A binder for this phage P1-related protein from the Parcubacteria group faces a mixed surface, where nonpolar side chains lie among charged ones and exposed backbone. Covering the former is generally rewarding, but any polar group stripped of water needs a new partner.

The target sequence is: MSQKPKWISPIIELTSFNGDAVKYLDHLFSIFKKDFIDKPCKLDGKVIVFDKRLLNGKPEGFWHVTSSLDKRTKQRTPDMRRCERLPWIKGIIENQHDTVVLSWRNDRDGEKRLLLFLESEDFLVVLGEKKTVFILITAIYVDNPAQKAKLLKEYKAKAAPVN

The starting design, a helical minibinder of 82 residues, is: GASAEAFAAFEREAQAEIRRLIRRYKKAERRDGDDEDSRRRRRRLREDILNRLFNWSFRLVQGGGRSSESEREYQSHFRAFQ

Predicted complex (target, then binder):
Amino acid sequence: MSQKPKWISPIIELTSFNGDAVKYLDHLFSIFKKDFIDKPCKLDGKVIVFDKRLLNGKPEGFWHVTSSLDKRTKQRTPDMRRCERLPWIKGIIENQHDTVVLSWRNDRDGEKRLLLFLESEDFLVVLGEKKTVFILITAIYVDNPAQKAKLLKEYKAKAAPVN
Amino acid sequence: GASAEAFAAFEREAQAEIRRLIRRYKKAERRDGDDEDSRRRRRRLREDILNRLFNWSFRLVQGGGRSSESEREYQSHFRAFQ
Repeated sequence: MSQKPKWISPIIELTSFNGDAVKYLDHLFSIFKKDFIDKPCKLDGKVIVFDKRLLNGKPEGFWHVTSSLDKRTKQRTPDMRRCERLPWIKGIIENQHDTVVLSWRNDRDGEKRLLLFLESEDFLVVLGEKKTVFILITAIYVDNPAQKAKLLKEYKAKAAPVN
Repeated sequence: GASAEAFAAFEREAQAEIRRLIRRYKKAERRDGDDEDSRRRRRRLREDILNRLFNWSFRLVQGGGRSSESEREYQSHFRAFQ
């Protein structure tokens, strides 16, 4: 299979916590705290901020990058593929200029976004771009080939030089 | 109450689906070949099972129907998957 970048850590699996979701999520939050609270991650001199409102004792920003919305129930639930890759978010941001990270901008609902896609590992980080900060919006494990093709098409359209 | 009944219904559905998927996964593991389609199908089954176990474990703590019996049932299913 393709080589992972040297700056990518191993995924963190629920099985290492004997299936205990609380211990698992608490461990993931300790990483989130280290990466975005204690020594805040930066991109291009701008600090990465997140929604600090608490839900179940953890910031909304943490849930945004570890959970997905169930379309039927409208309920956000933890997403294991995102949880497993939480430590990659800082790595991708800090290595955004590595050629393995596809980078482009789009506009969604009037908001500027910076997309950082580790294509070989199907992991996408989405940041909101503001004047003085970036907002950590979400992180997505892209397991749908049609969705991946759509992302790559957008990348080609928005990242390509104009001749 | 109604909350405990709703959680019990969720738990029964989760257990039934998890058992069904584990049986399919173990059957596929023994019978399917090592071609890419077969490996992809087994991987998707594994991921689906793990995600359902994760959501169950999360709901045991967050929902209000937690009991030692529910925890033992969860762990039994988790170990059976291992």

Every structure and effect described here is predicted, and no binding measurement is involved. Each step modifies the best design so far and is compared with it.

The first substitution, E47S, shortens Glu47 on the binder's second helix, which forms a salt bridge with target Arg81. Computed binding goes up, and the change is kept. Ser47 hydrogen-bonds to the same arginine, so a small neutral partner seems sufficient, though the contacts do not explain the gain.

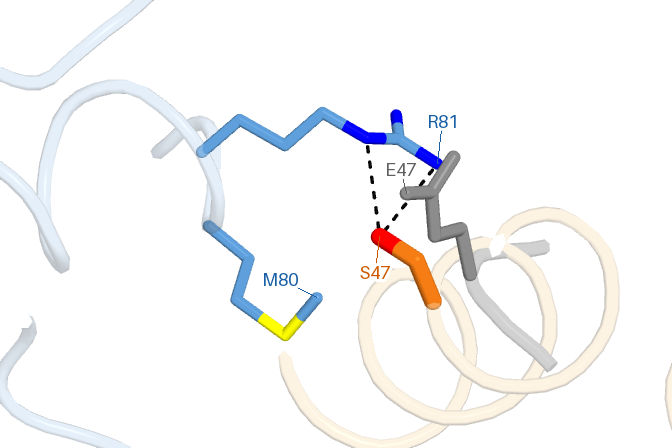
E47S beside target Met80 and Arg81, with the old side chain gray, the new one orange and target residues blue. Dashes in these pictures mark polar contacts in a single prediction; only those that persist from model to model count as bonds in the text.

E13G removes a first-helix glutamate that pairs with target Arg72. Computed binding holds steady, and the substitution is not adopted. Glycine makes no lasting contact, suggesting that this salt bridge contributes little.

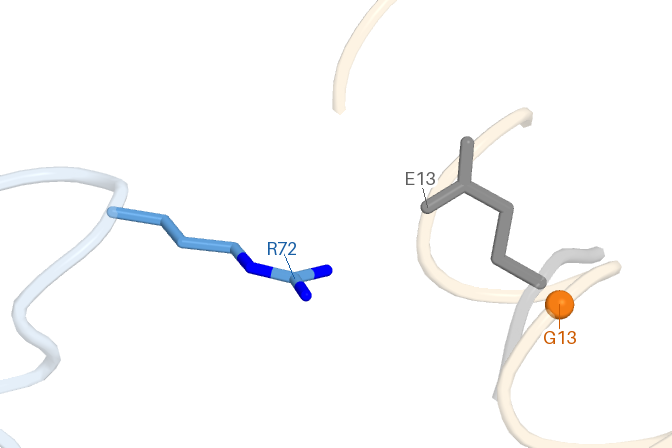
E13G near target Arg72.

L50Q puts an amide in place of binder Leu50, which rests against target Thr15 and Met80. The two designs perform alike in silico, so leucine stays. Gln50 hydrogen-bonds to target Glu13 and the backbone of Leu14 and Thr15, perhaps only repaying the cost of burying a polar group.

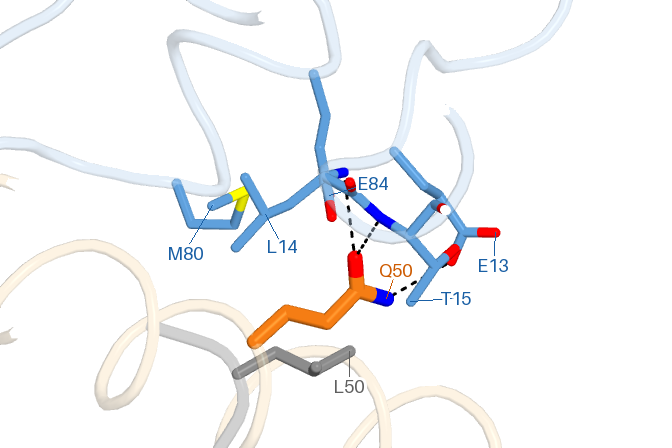
L50Q with target Glu13, Leu14, Thr15 and Met80.

Binder Arg44 pairs with target Asp143 but also lies near the positive Arg81. Replacing it through R44H is computed to be neutral, and arginine remains. His44 only grazes Arg81, so losing an attraction and a repulsion together may cancel out.

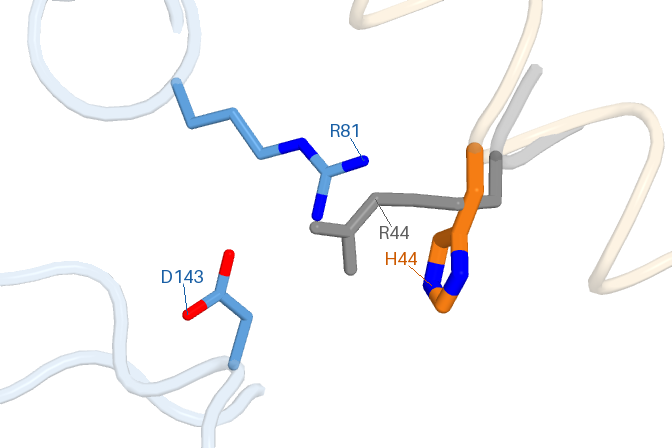
R44H with target Arg81 and Asp143.

N51Y and S57T alter two binder residues that hydrogen-bond to target backbone, Asn51 at Met80 and Ser57 at Gly19 and Ala21. Computed binding goes down sharply, and both are discarded. Tyr51 bonds to the backbone of target Pro78 instead, Thr57 merely leans on Ala21, and binder Phe54 loses touch with Ala21 and Leu25. The added bulk may unseat the helix, though either substitution could be responsible.

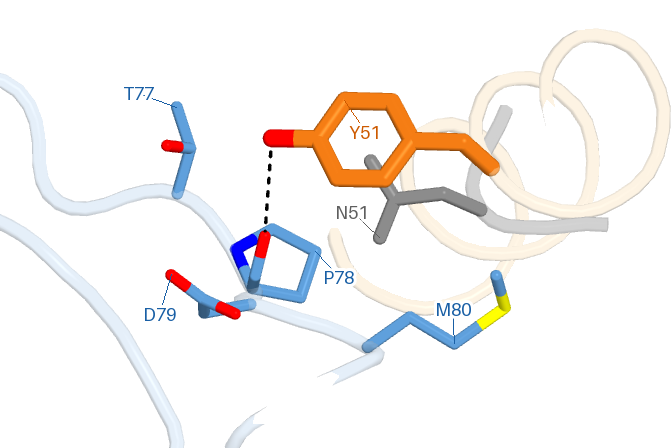
N51Y beside target residues Thr77 to Met80.

The next step combines R40K, at a position without steady target contact, with S57H, at the serine bonded to target Gly19 and Ala21. The pair strongly outperforms in silico and is carried forward. Lys40 still has no regular partner, while His57 retains the Ala21 backbone bond and lies against target Asp20 and Ala21. That added packing is a plausible cause, although neither substitution is tested alone.

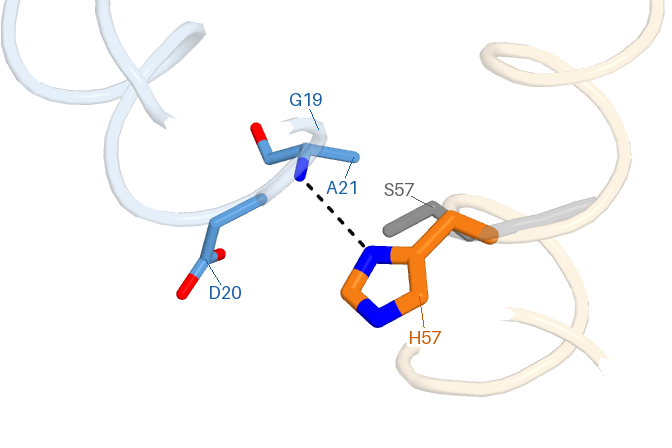
S57H with target Gly19, Asp20 and Ala21.

N51F replaces the binder asparagine that touches target Met80 and bonds to its backbone. This is computed to be unfavorable and is dropped. Phe51 contacts target Asp79 and Met80, but its ring cannot supply the hydrogen bond, and binder Asn55 loses its bond to target Thr77. Packing apparently does not compensate.

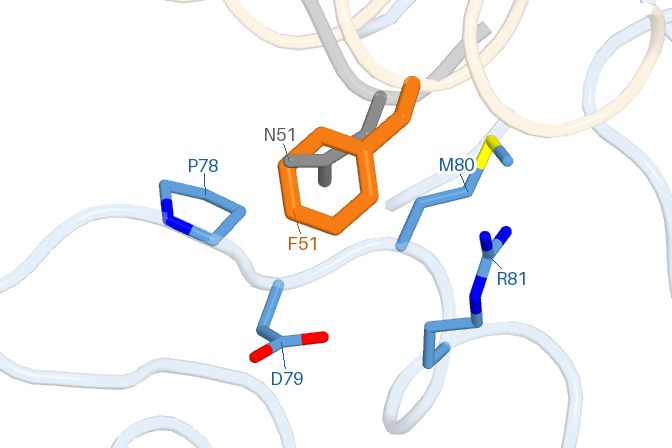
N51F beside target residues Pro78 to Arg81.

R44A, D48E and H57D together alter the binder's salt bridges from Arg44 to target Asp143 and from Asp48 to target Arg81, along with the histidine against Asp20 and Ala21. The variant underperforms in silico by a wide margin and is rejected. Both bridges vanish, and Asp57, though still bonded to Ala21, brings negative charge close to target Asp20. Any of these could contribute.

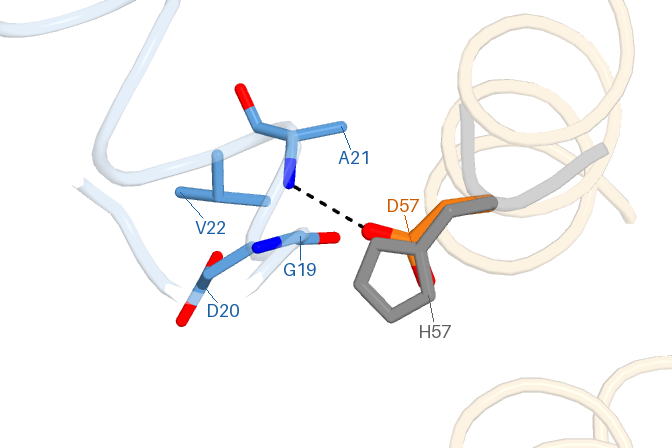
H57D beside target residues Gly19 to Val22.

R46E reverses the charge of binder Arg46, a partner of target Glu13, while N55Y replaces the asparagine bonded to target Thr77. Computed binding goes down steeply, so neither is kept. Glu46 pairs with target Arg81, which loses binder Asp48, and Tyr55 touches Thr77 without a hydrogen bond. Rearranged charge pairing may account for part of the loss.

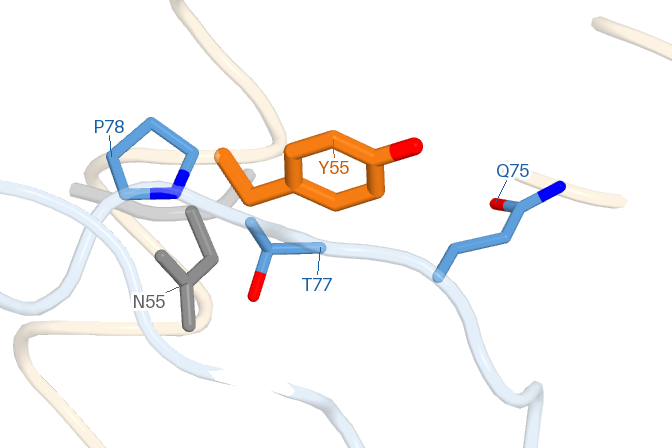
N55Y with target Gln75, Thr77 and Pro78.

F54L shrinks binder Phe54, which sits among target Leu14, Ala21, Tyr24, Leu25, Pro78, Met80 and Cys83. Computed binding is essentially unchanged, and phenylalanine stays. Leu54 reaches all of these except Leu25 and Cys83, suggesting that the pocket accepts nonpolar filling without an aromatic ring.

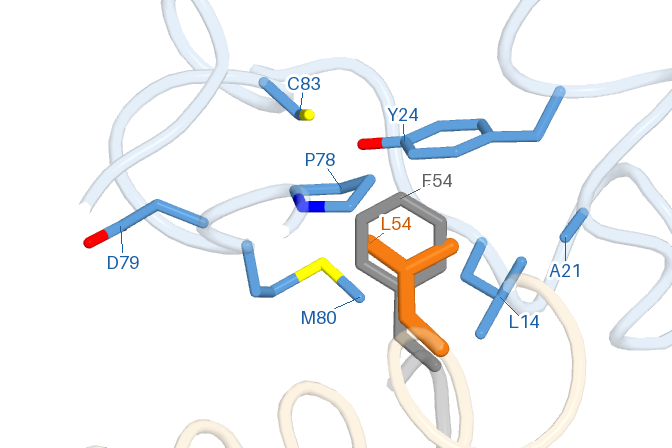
F54L among target Leu14, Ala21, Tyr24, Pro78 and Met80.

S47K and L50Y enlarge the binder serine bonded to target Arg81 and the leucine against target Thr15 and Met80. Together they are computed to be unfavorable and are set aside. Tyr50 keeps the leucine's neighbors, while Lys47 pairs with target Glu84 but crowds the like-charged Arg81. Binder Arg46 also loses target Glu13, so the costs may outweigh the new bridge.

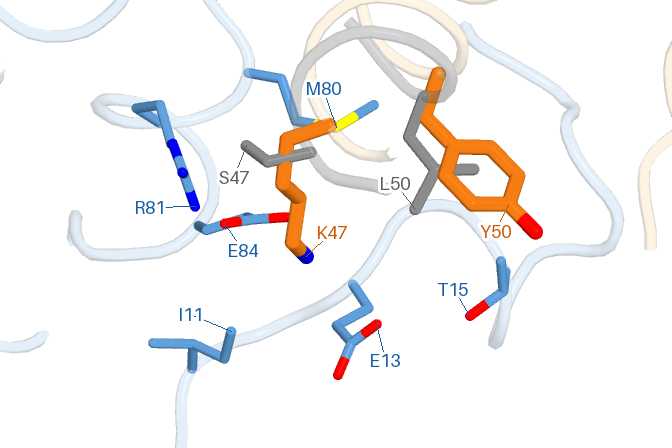
S47K and L50Y with target Glu13, Thr15, Met80, Arg81 and Glu84.

Next come E36S, R46Q and F54W. Binder Glu36 brushes target Met1, Arg46 pairs with target Glu13, and Phe54 fills the nonpolar pocket. The combination underperforms severely in silico and is abandoned. No reliable bound arrangement emerges, so new contacts cannot be read. Tryptophan may be too large, but removing the arginine's charge could also matter.

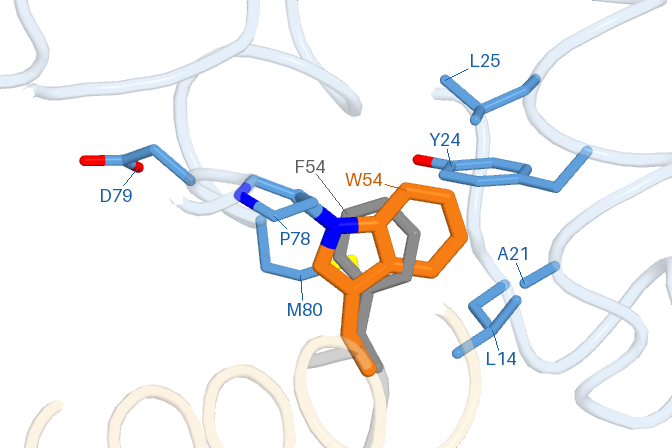
F54W with target Leu14, Ala21, Tyr24, Leu25, Pro78 and Met80.

On the binder's third helix, Q75N shortens a glutamine that skims target Asn18, and F78Y adds a hydroxyl to a ring lying over target Thr15, Asn18 and Gly19. Computed binding stays level, and neither is retained. Asn75 has no stable contact and Tyr78 keeps Asn18 and Gly19, so this edge seems tolerant of modest changes.

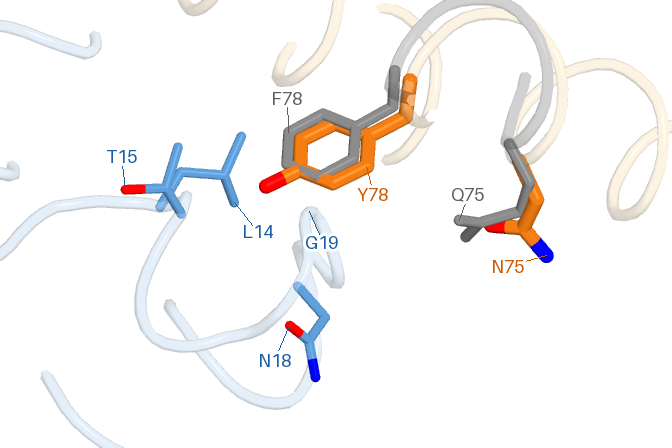
Q75N and F78Y near target Thr15, Asn18 and Gly19.

E36P, L50Q and N51Q change the binder glutamate near target Met1, the leucine against Thr15 and Met80, and the asparagine bonded to Met80's backbone. The set is computed to be favorable and becomes the best design so far. Pro36 has no steady partner, Gln50 bonds to target Glu13 and the Leu14 and Thr15 backbone, and Gln51 bonds to the backbone of both Pro78 and Met80. Binder Lys40 and Arg43 gain salt bridges to target Asp122 and Glu13, respectively. Since L50Q alone is neutral in an earlier design, the gain probably depends on its companions or the changed background.

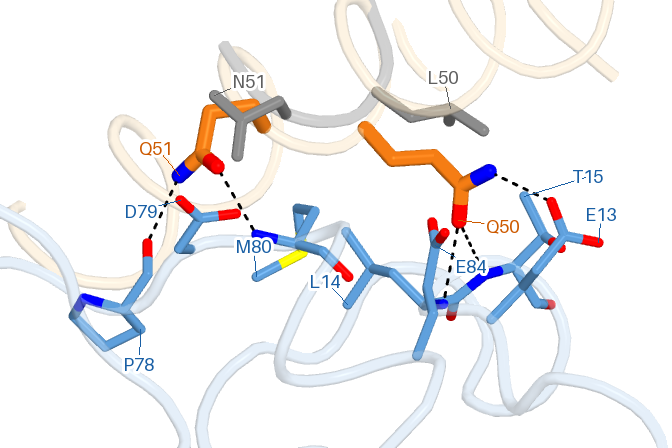
L50Q and N51Q with target Glu13, Leu14, Thr15, Pro78 and Met80.

E11L and E29V replace binder glutamates that lack steady target contact, while R44H revisits the arginine now lying against target Arg81 and bonded to it through backbone. The result is a tie in silico, and none is adopted. His44 keeps those contacts and adds packing and a hydrogen bond with target Tyr141. The contacts do not explain why no gain follows.

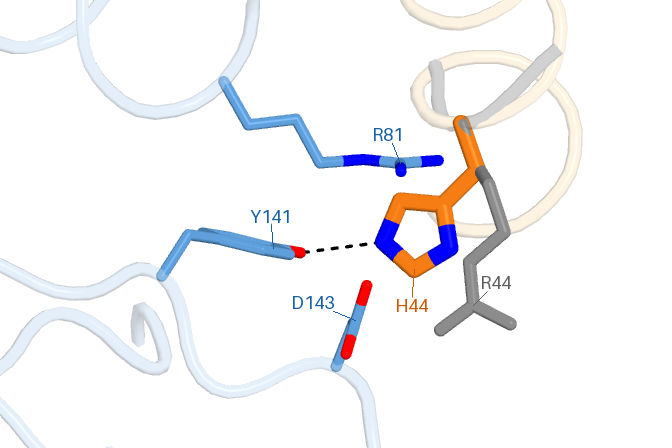
R44H with target Arg81, Tyr141 and Asp143.

E13T removes the binder's partner for target Arg72, Q50N shortens the glutamine spanning target Glu13 to Thr15, and F81W enlarges a ring resting on Thr15. Computed binding hardly moves, and the design stays as it is. Binder Thr13 makes no steady contact, Asn50 keeps only the bond to target Glu13, and Trp81 scarcely reaches Thr15. Binder Arg44 leaves target Arg81 for Asp122 and Tyr141, possibly offsetting the losses.

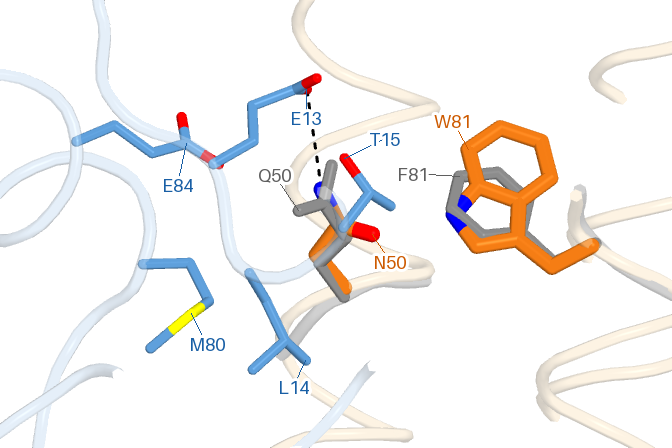
Q50N and F81W with target Glu13, Leu14 and Thr15.

The best design overall carries E36P, R40K, E47S, L50Q, N51Q and S57H. It far outperforms the starting design in silico, and its interface is predicted with confidence.

Its sequence is: GASAEAFAAFEREAQAEIRRLIRRYKKAERRDGDDPDSRKRRRRLRSDIQQRLFNWHFRLVQGGGRSSESEREYQSHFRAFQ

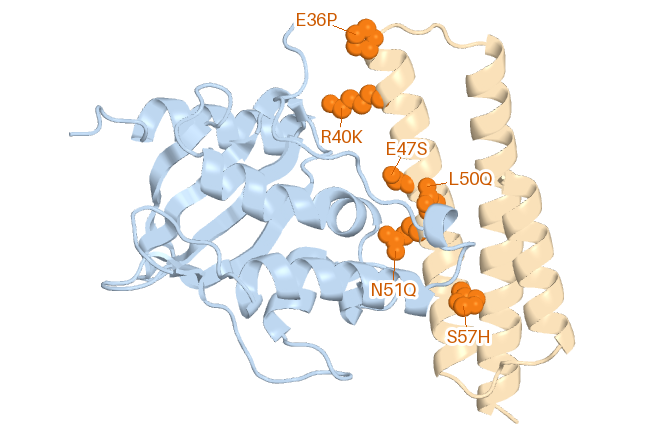
The final complex, with the target pale blue, the binder pale orange and side chains that differ from the start as orange spheres.

The predictions favor a binder whose second helix places phenylalanine or leucine at position 54, in the pocket around target Leu14, Tyr24 and Met80. Binder Phe58, Val61, Tyr74, Phe78 and Phe81 extend the packing. Beside this core, the preferred side chains both pack and hydrogen-bond to target backbone: an amide at position 51 for Met80, and histidine at 57 for Ala21. Position 50 accepts leucine or glutamine. Around the rim, the better designs have a small polar residue at 47, Arg46 opposite target Glu13, and Asp48 opposite target Arg81.

The predictions disfavor an aromatic ring at binder position 51. Less certainly, because these substitutions appear only in combinations, they also argue against tryptophan at 54, tyrosine at 55, giving up Arg46, and introducing like charges at 47 beside target Arg81 or at 57 beside target Asp20.